Target, a DUF465 domain-containing protein from Motiliproteus: MKTRKLIDRIRALFDDDLRSSQKNREALEEVLKQLRSKEKKFEAELQQEPSPERREKLEMKIKLVRSQRKKGIEKLKQAQQSAK

Starting design, a nanobody numbered sequentially along its chain: QVQLVESGGGSVQAGGSLRLSCVASGDVDSIFSAGWFRQAPGKEREGVAALYPEIDDTYYADSVKGRFTVSLDNAKNTVYLQMNSLKPEDTALYYCAASSSVAGGLLDPNNYKYWGQGTQVTVSA

Modelled complex:
């Protein structure tokens, strides 16, 4: 799945009810796993010393993926900590 | 599947230090939390220290706060436990654990799916 489709998918999952739906939590976890795989591919490409233009695009993609992964993990943590 | 291999255990005198390492392999992209657990003879396995690899949240048992530090090297898929000011009551078999789901209660062993074989830590008076 392309990175853009993963970002669209995770944004939709952020709006879903994570507290009451194990299915929704599992869907978010799967997208997070796929985003980690994309992050690693982008990081490996950076190590191959791409053009300055390509480097800038890769760095922006990595920053976006990292930001979305952090947000997704935080939402799952909060959904599990709702008791009390 | 995820495989976990601990190392760094040994014998030290009270007041000493040890650093444990846990290397993860296999489907490491599915790991959302990791932690250290310990079991002394005749006791239940208990949580010692844990973290979420992707955020700055770390958790410690009250008995080890200020003495133990859990940390991560993402490039090596390795979780560390730095143990300082060791006491005889820290003597136990120490296990690394990892979870493929984001659960509450990171120090609860029931929330972890993958376990290492353990490494012995012995602290003499």
């Amino acid at each position: 799945m392309k990175t853009r489709k993963l970002i669209d998918r995770i944004r939709a999952l952020f709006d879903d009810d994570l507290r009451s739906s194990q299915k929704n939590r599992e869907a978010l976890e799967e997208v997070l796993k796929q985003l980690r795989s994309k992050e690693k591919k982008f990081e490996a490409e950076l190590q191959q010393e791409p053009s300055p233009e390509r480097r800038e695009k890769l760095e922006m993609k990595i920053k976006l993926v990292r930001s979305q992964r952090k947000k997704g993990i935080e939402k799952l943590k909060q959904a599990q900590q709702s008791a009390k | 599947q995820v495989q976990l291999v601990e190392s760094g255990g040994g014998s030290v005198q009270a007041g000493g230090s040890l650093r444990l390492s846990c290397v993860a392999s296999g489907d490491v992209d599915s790991i959302f939390s990791a932690g250290w657990f310990r079991q002394a003879p005749g006791k239940e396995r208990e949580g010692v220290a844990a973290l979420y690899p992707e955020i700055d949240d770390t958790y410690y048992a009250d008995s080890v706060k200020g003495r133990f530090t859990v940390s991560l090297d993402n490039a090596k898929n390795t979780v560390y436990l730095q143990m300082n000011s060791l006491k005889p009551e820290d003597t136990a078999l120490y296990y690394c654990a990892a979870s493929s789901s984001v659960a509450g209660g990171l120090l609860d062993p029931n929330n972890y799916k993958y376990w290492g074989q353990g490494t012995q830590v012995t602290v003499s008076a």

The site lay on the target's helices, where Lys33, Arg36, Lys40, Arg69, Lys70 and Lys77 supplied positive charge, Glu29 and Glu74 negative charge, and Leu32, Ile73 and Leu76 nonpolar surface. All three of the nanobody's binding loops, CDR1 to CDR3, reached it. Structures and outcomes alike were predicted by computation, and none was measured. Each trial made substitutions in the baseline, the best binder so far.

## Trial 1: positions 28, 52 and 57

Val28→Thr in CDR1 was combined with Tyr52→Leu and Asp57→Glu in CDR2. The valine had grazed target Lys40, while the tyrosine packed against target Lys77 and the aspartate formed a salt bridge with it. The design ranked about level, and the baseline stood. Thr28 hydrogen-bonded to Lys40 and both Lys77 interactions survived, but binder Val102 lost its backbone hydrogen bonds, so gains and losses may have cancelled.

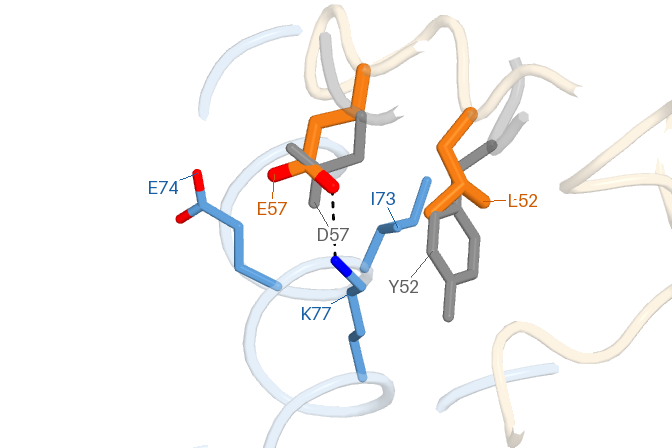
Asp57→Glu and Tyr52→Leu beside target Ile73, Glu74 and Lys77, with old side chains gray, new ones orange and target residues blue. These views use one predicted model apiece and draw its polar contacts as dashes; the text counts only contacts that most of the models share.

## Trial 2: position 55

Ile55→Lys replaced a CDR2 residue packed against target Lys70 and Ile73. The predicted effect was negative. The lysine made no stable contact, probably because a positive charge suited neither the nonpolar isoleucine nor the basic residues around it.

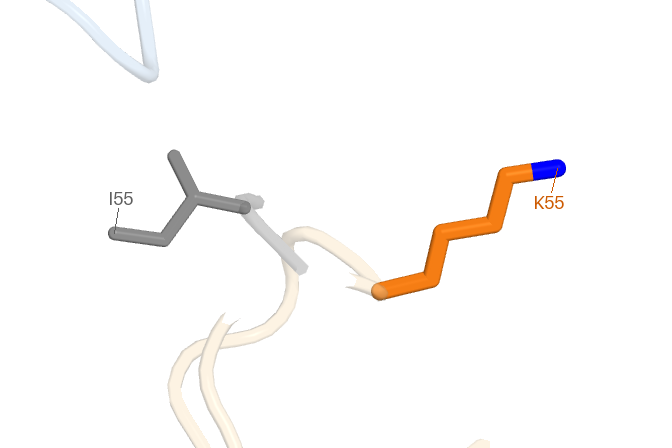
Ile55→Lys, with the old binder superimposed on the new pose.

## Trial 3: positions 29, 30 and 54

Asp29→Glu, Ser30→Glu and Glu54→Phe were made together. Asp29 had paired with target Lys40, Ser30 had rested on target Lys33, and Glu54 had bridged to target Arg36 and Arg69. This variant ranked lower. The new residues formed no salt bridges, although Phe54 packed against Arg69, and binder Asp27 lost its bridge to Lys33. Lost charge pairing was a plausible cause, but no single substitution could be blamed.

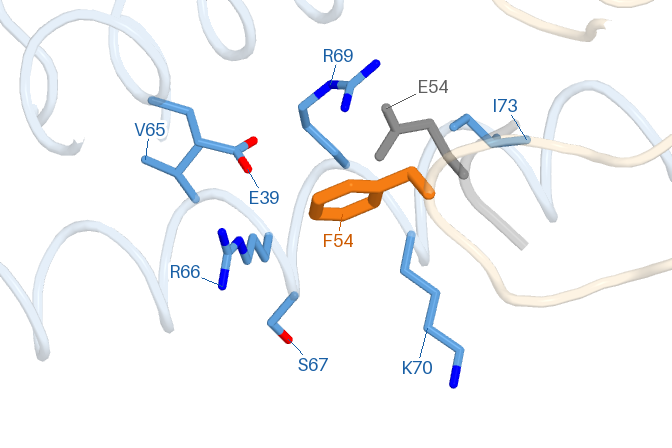
Glu54→Phe among target residues including Glu39, Arg69, Lys70 and Ile73.

## Trial 4: position 28

Val28→Glu put an acid where valine had brushed target Lys40. The predicted effect was neutral, and it was not kept. The glutamate also only brushed the lysine, so nearby opposite charges did not guarantee a salt bridge.

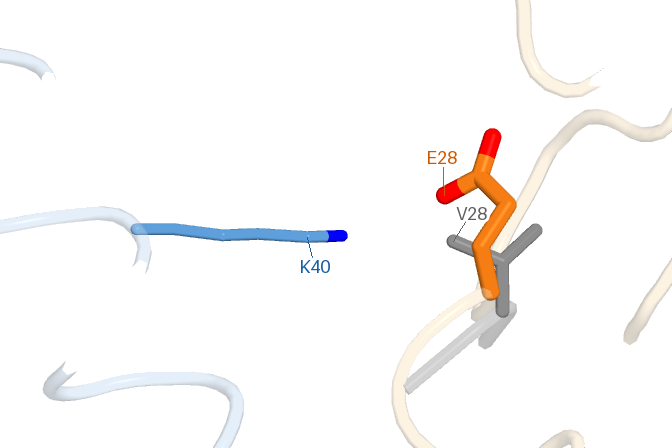
Val28→Glu near target Lys40.

## Trial 5: position 54

Glu54→Asp shortened the acid that bridged to target Arg36 and Arg69 and packed against Arg69 and Ile73. The design ranked higher and became the baseline. Asp54 kept the Arg69 bridge and Ile73 contact, though not the Arg36 bridge, and binder Ile55 gained contact with target Glu74. The shorter side chain may have let CDR2 settle more comfortably.

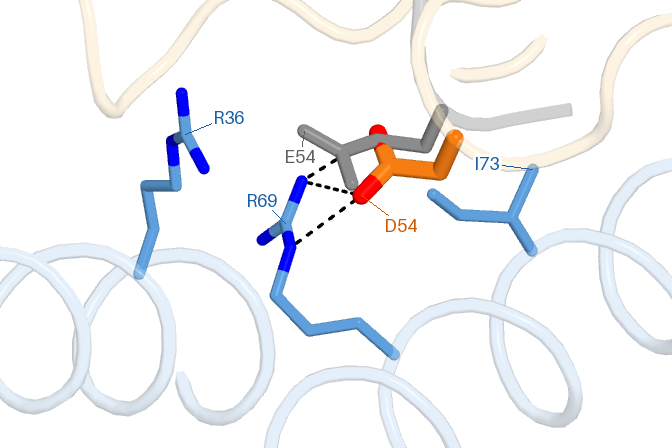
Glu54→Asp with target Arg36, Arg69 and Ile73.

## Trial 6: position 52

Tyr52→Leu, now alone, removed a ring lying against target Ile73 and Lys77. The ranking hardly moved, and tyrosine stayed. Leucine retained only the Lys77 contact, suggesting that an aliphatic side chain served as well as a ring against the lysine's hydrocarbon stem.

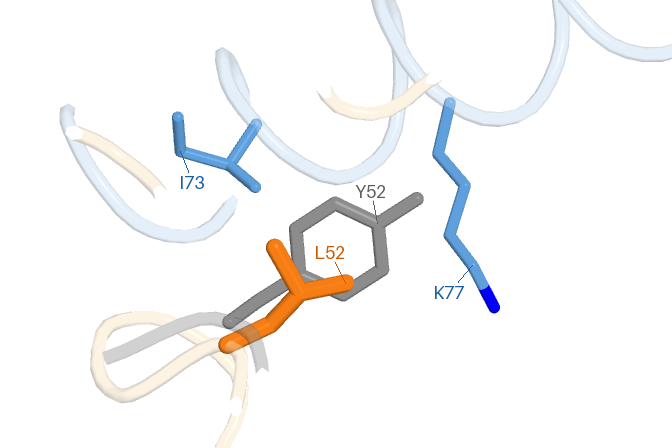
Tyr52→Leu with target Ile73 and Lys77.

## Trial 7: position 57

Asp57→Asn neutralised a residue that paired with target Lys77 but also sat near target Glu74. No clear effect was predicted, so the baseline held. Asparagine made only glancing contact with either, and the lost attraction was perhaps offset by relief from repulsion.

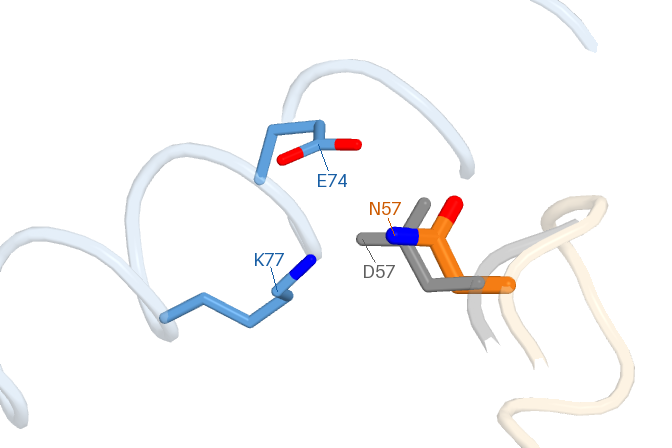
Asp57→Asn near target Glu74 and Lys77.

## Trial 8: position 32

Phe32→Arg exchanged the CDR1 ring that packed against target Glu29, Leu32 and Ile73. The predicted effect was strongly negative. Arginine retained only Ile73, and new backbone hydrogen bonds from the binder to target Arg36 and Arg69 did not compensate. A charged group was probably a poor cover for this largely nonpolar patch.

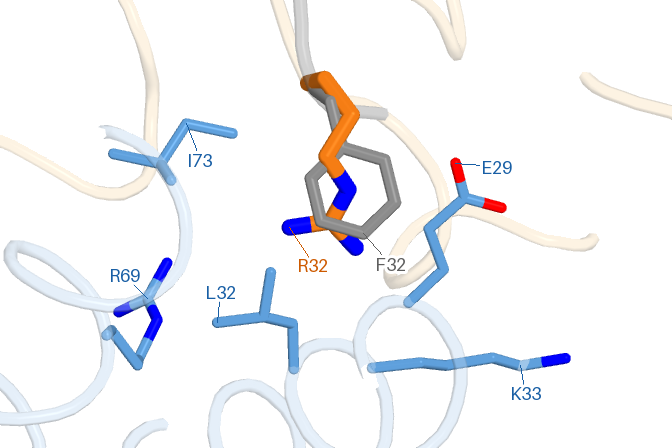
Phe32→Arg among target Glu29, Leu32, Lys33, Arg69 and Ile73.

## Trial 9: position 100

Ser100→Ala removed a hydroxyl from a CDR3 residue at the fringe of target Glu29. It ranked much as before and was set aside. Alanine was equally peripheral, implying that the hydroxyl contributed little.

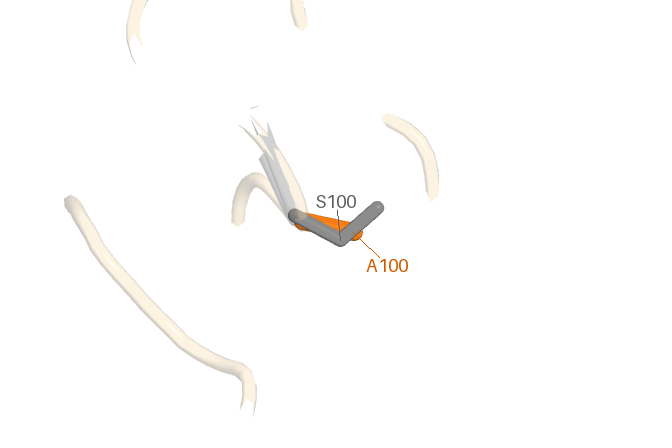
Ser100→Ala, with no target residue close enough to show.

## Trial 10: position 101

Ser101→Leu enlarged the next residue, which also just reached target Glu29. This time the design ranked lower. Leucine's contact remained marginal, leaving the decline unexplained, although nonpolar bulk beside a carboxylate may have been unfavorable.

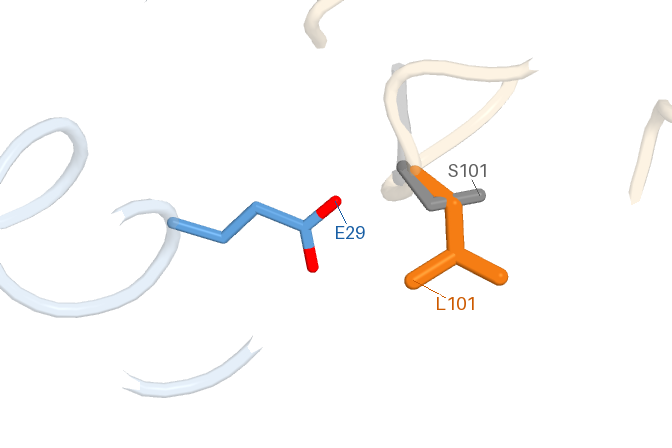
Ser101→Leu beside target Glu29.

## Trial 11: position 55

Ile55→Leu moved the branch point of a side chain packed against target Lys70, Ile73 and Glu74. The predicted effect was positive, and leucine entered the baseline. It kept Lys70 and Ile73 but lost Glu74. The contacts did not explain the gain, which may have reflected a better-fitting shape.

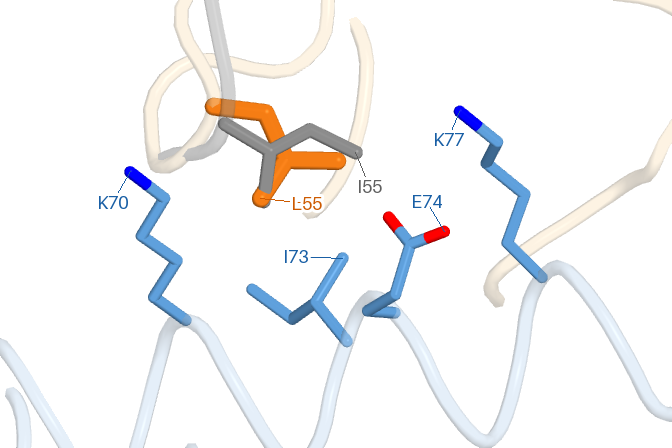
Ile55→Leu with target Lys70, Ile73, Glu74 and Lys77.

## Trial 12: positions 27, 28 and 55

Asp27→Gly, Val28→Lys and Leu55→Ser altered, respectively, a salt bridge to target Lys33, a light contact with target Lys40, and packing against target Lys70 and Ile73. The variant ranked far lower. Its placement on the target was too uncertain to assign contacts. Losing an acid and a nonpolar side chain while adding positive charge near a basic surface could each have contributed.

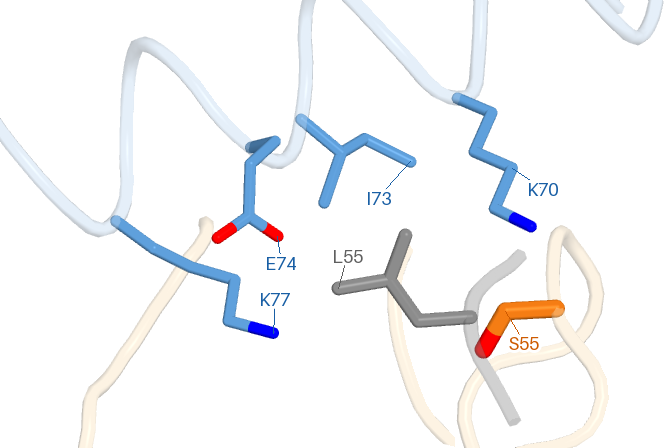
Leu55→Ser with target Lys70, Ile73, Glu74 and Lys77.

## Trial 13: positions 28, 103 and 104

Val28→Thr was joined by Ala103→Tyr and Gly104→Asn in CDR3. Val28 had skimmed target Lys40 and Gly104 target Gln80, while Ala103 had no consistent partner. The combination ranked higher, and all three were carried forward. Thr28 hydrogen-bonded to Lys40, and Tyr103 just reached Gln80. Asn104 packed against target Lys77 and Gln81 and hydrogen-bonded to the Lys77 backbone, while binder Ser101 gained a hydrogen bond to target Glu29. The broader interface probably helped, though this trial could not apportion credit.

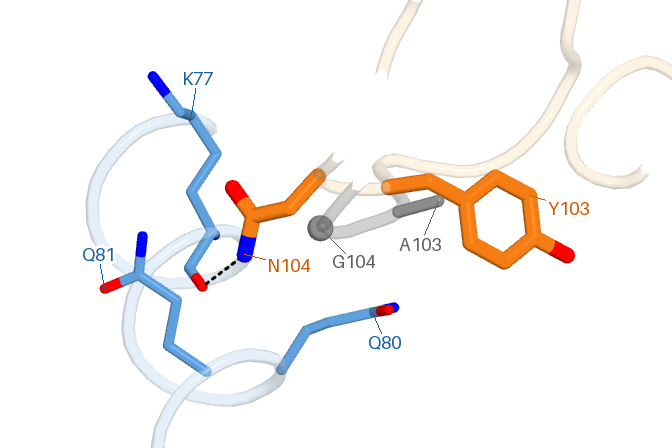
Gly104→Asn and Ala103→Tyr with target Lys77, Gln80 and Gln81.

## Trial 14: position 99

Ser99→Ala changed a CDR3 residue with no lasting target contact. The predicted effect was negligible, and serine remained. Alanine likewise found no partner, as expected outside the interface.

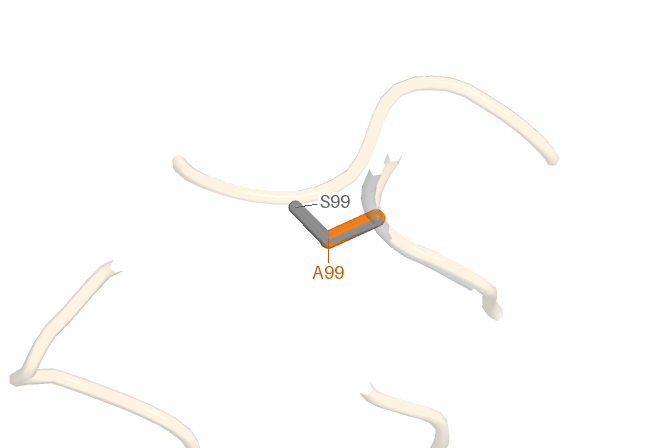
Ser99→Ala, with no target residue within drawing distance.

## Trial 15: position 104

Asn104→Gly reverted the residue lying against target Lys77 and Gln81. The reversion ranked lower. Glycine held no stable contact, and binder Val102 lost its packing against target Ile73. This isolated a contribution from Asn104, probably through direct contact or a steadier loop.

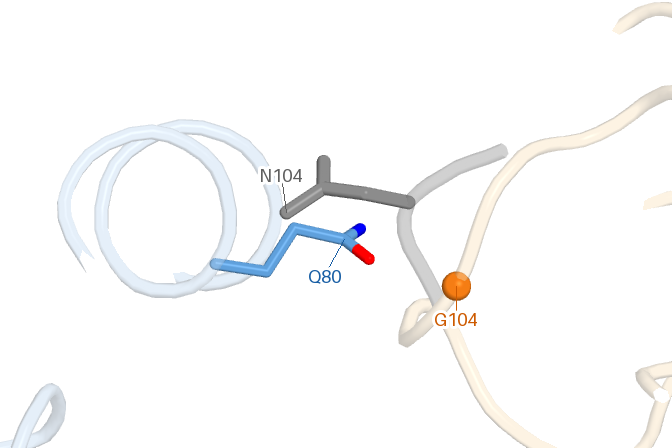
Asn104→Gly near target Gln80, with the old binder superimposed on the new pose.

## Trial 16: position 52

Tyr52→Trp enlarged the ring resting on target Lys77. The effect was predicted to be negative. Tryptophan reached target Ile73 as well, but binder Asp57 lost its Lys77 bridge and CDR1 lost packing against target Lys33 and Lys40. Since leucine had been tolerated, excess bulk may have shifted the binder.

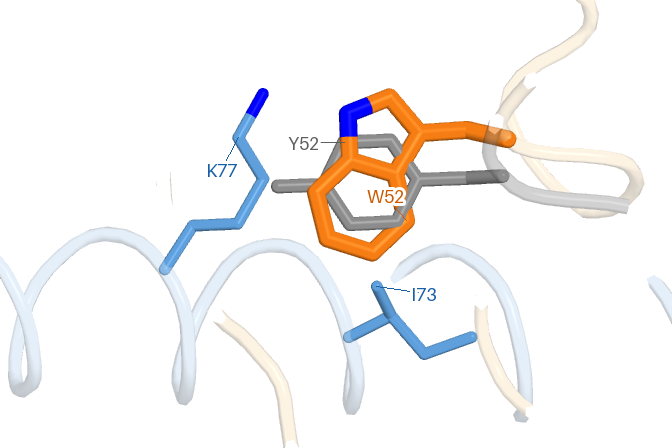
Tyr52→Trp with target Ile73 and Lys77.

## Trial 17: position 104

Asn104→Tyr replaced the amide that hydrogen-bonded to the backbone of target Lys77 and packed against Lys77 and Gln81. The two designs ranked about equally, so asparagine was retained. Tyrosine preserved the packing without the hydrogen bond. Taken with the glycine result, this suggested that filling the space mattered more than that bond.

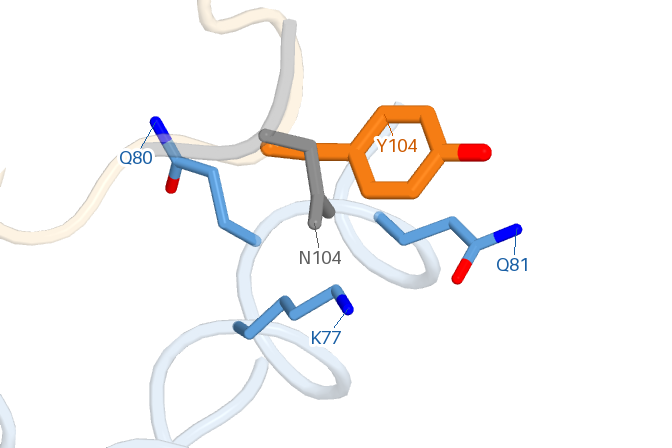
Asn104→Tyr with target Lys77, Gln80 and Gln81.

## Trial 18: position 27

Asp27→Glu lengthened the acid paired with target Lys33. The ranking was essentially unchanged, as was the baseline. Glutamate made no persistent contact, which suggested that this salt bridge was dispensable.

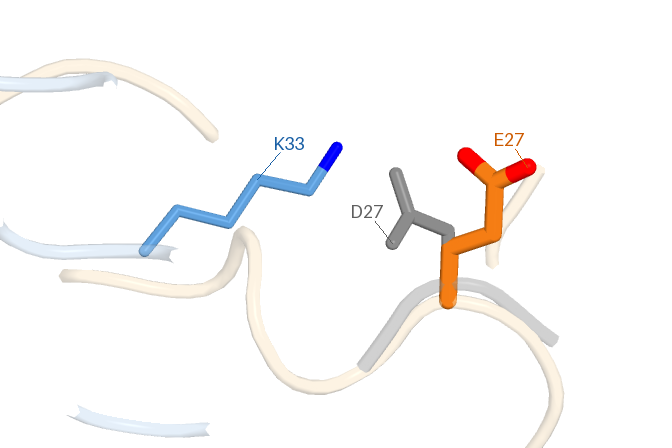
Asp27→Glu near target Lys33.

## The resulting design

The best design, from trial 13, carried Val28→Thr, Glu54→Asp, Ile55→Leu, Ala103→Tyr and Gly104→Asn. It ranked far higher than the start, and its interface was predicted with confidence.

Final sequence: QVQLVESGGGSVQAGGSLRLSCVASGDTDSIFSAGWFRQAPGKEREGVAALYPDLDDTYYADSVKGRFTVSLDNAKNTVYLQMNSLKPEDTALYYCAASSSVYNGLLDPNNYKYWGQGTQVTVSA

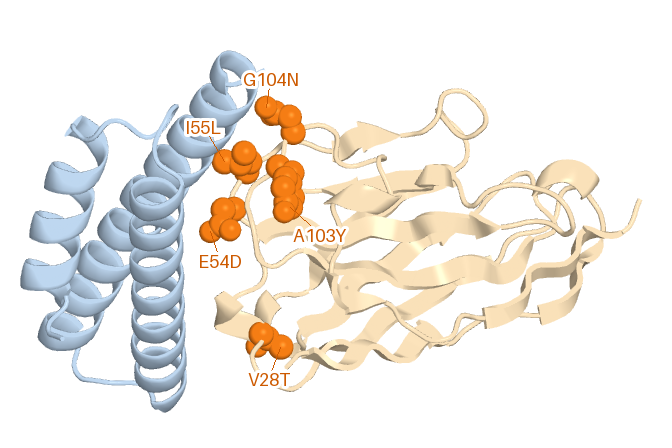
The final complex, with the target pale blue, the binder pale orange and side chains differing from the start as orange spheres.

The predictions favored nonpolar cover around target Ile73, supplied by binder Phe32 and Leu55 and accompanied by Val102, which was never varied. They preferred a short acid at binder position 54, which in the final model bridged to both Arg36 and Arg69 of the target. Position 104 needed a side chain able to pack against target Lys77 and Gln81, whether asparagine or tyrosine, and position 52 accepted tyrosine or leucine. Binder Asp29 and Thr28 engaged target Lys40, although neither was tested alone, while the salt bridges from positions 27 and 57 could each be lost at little predicted cost. The predictions argued against positive charge at binder positions 32 and 55, tryptophan at 52, leucine in place of the small polar Ser101, and glycine at 104.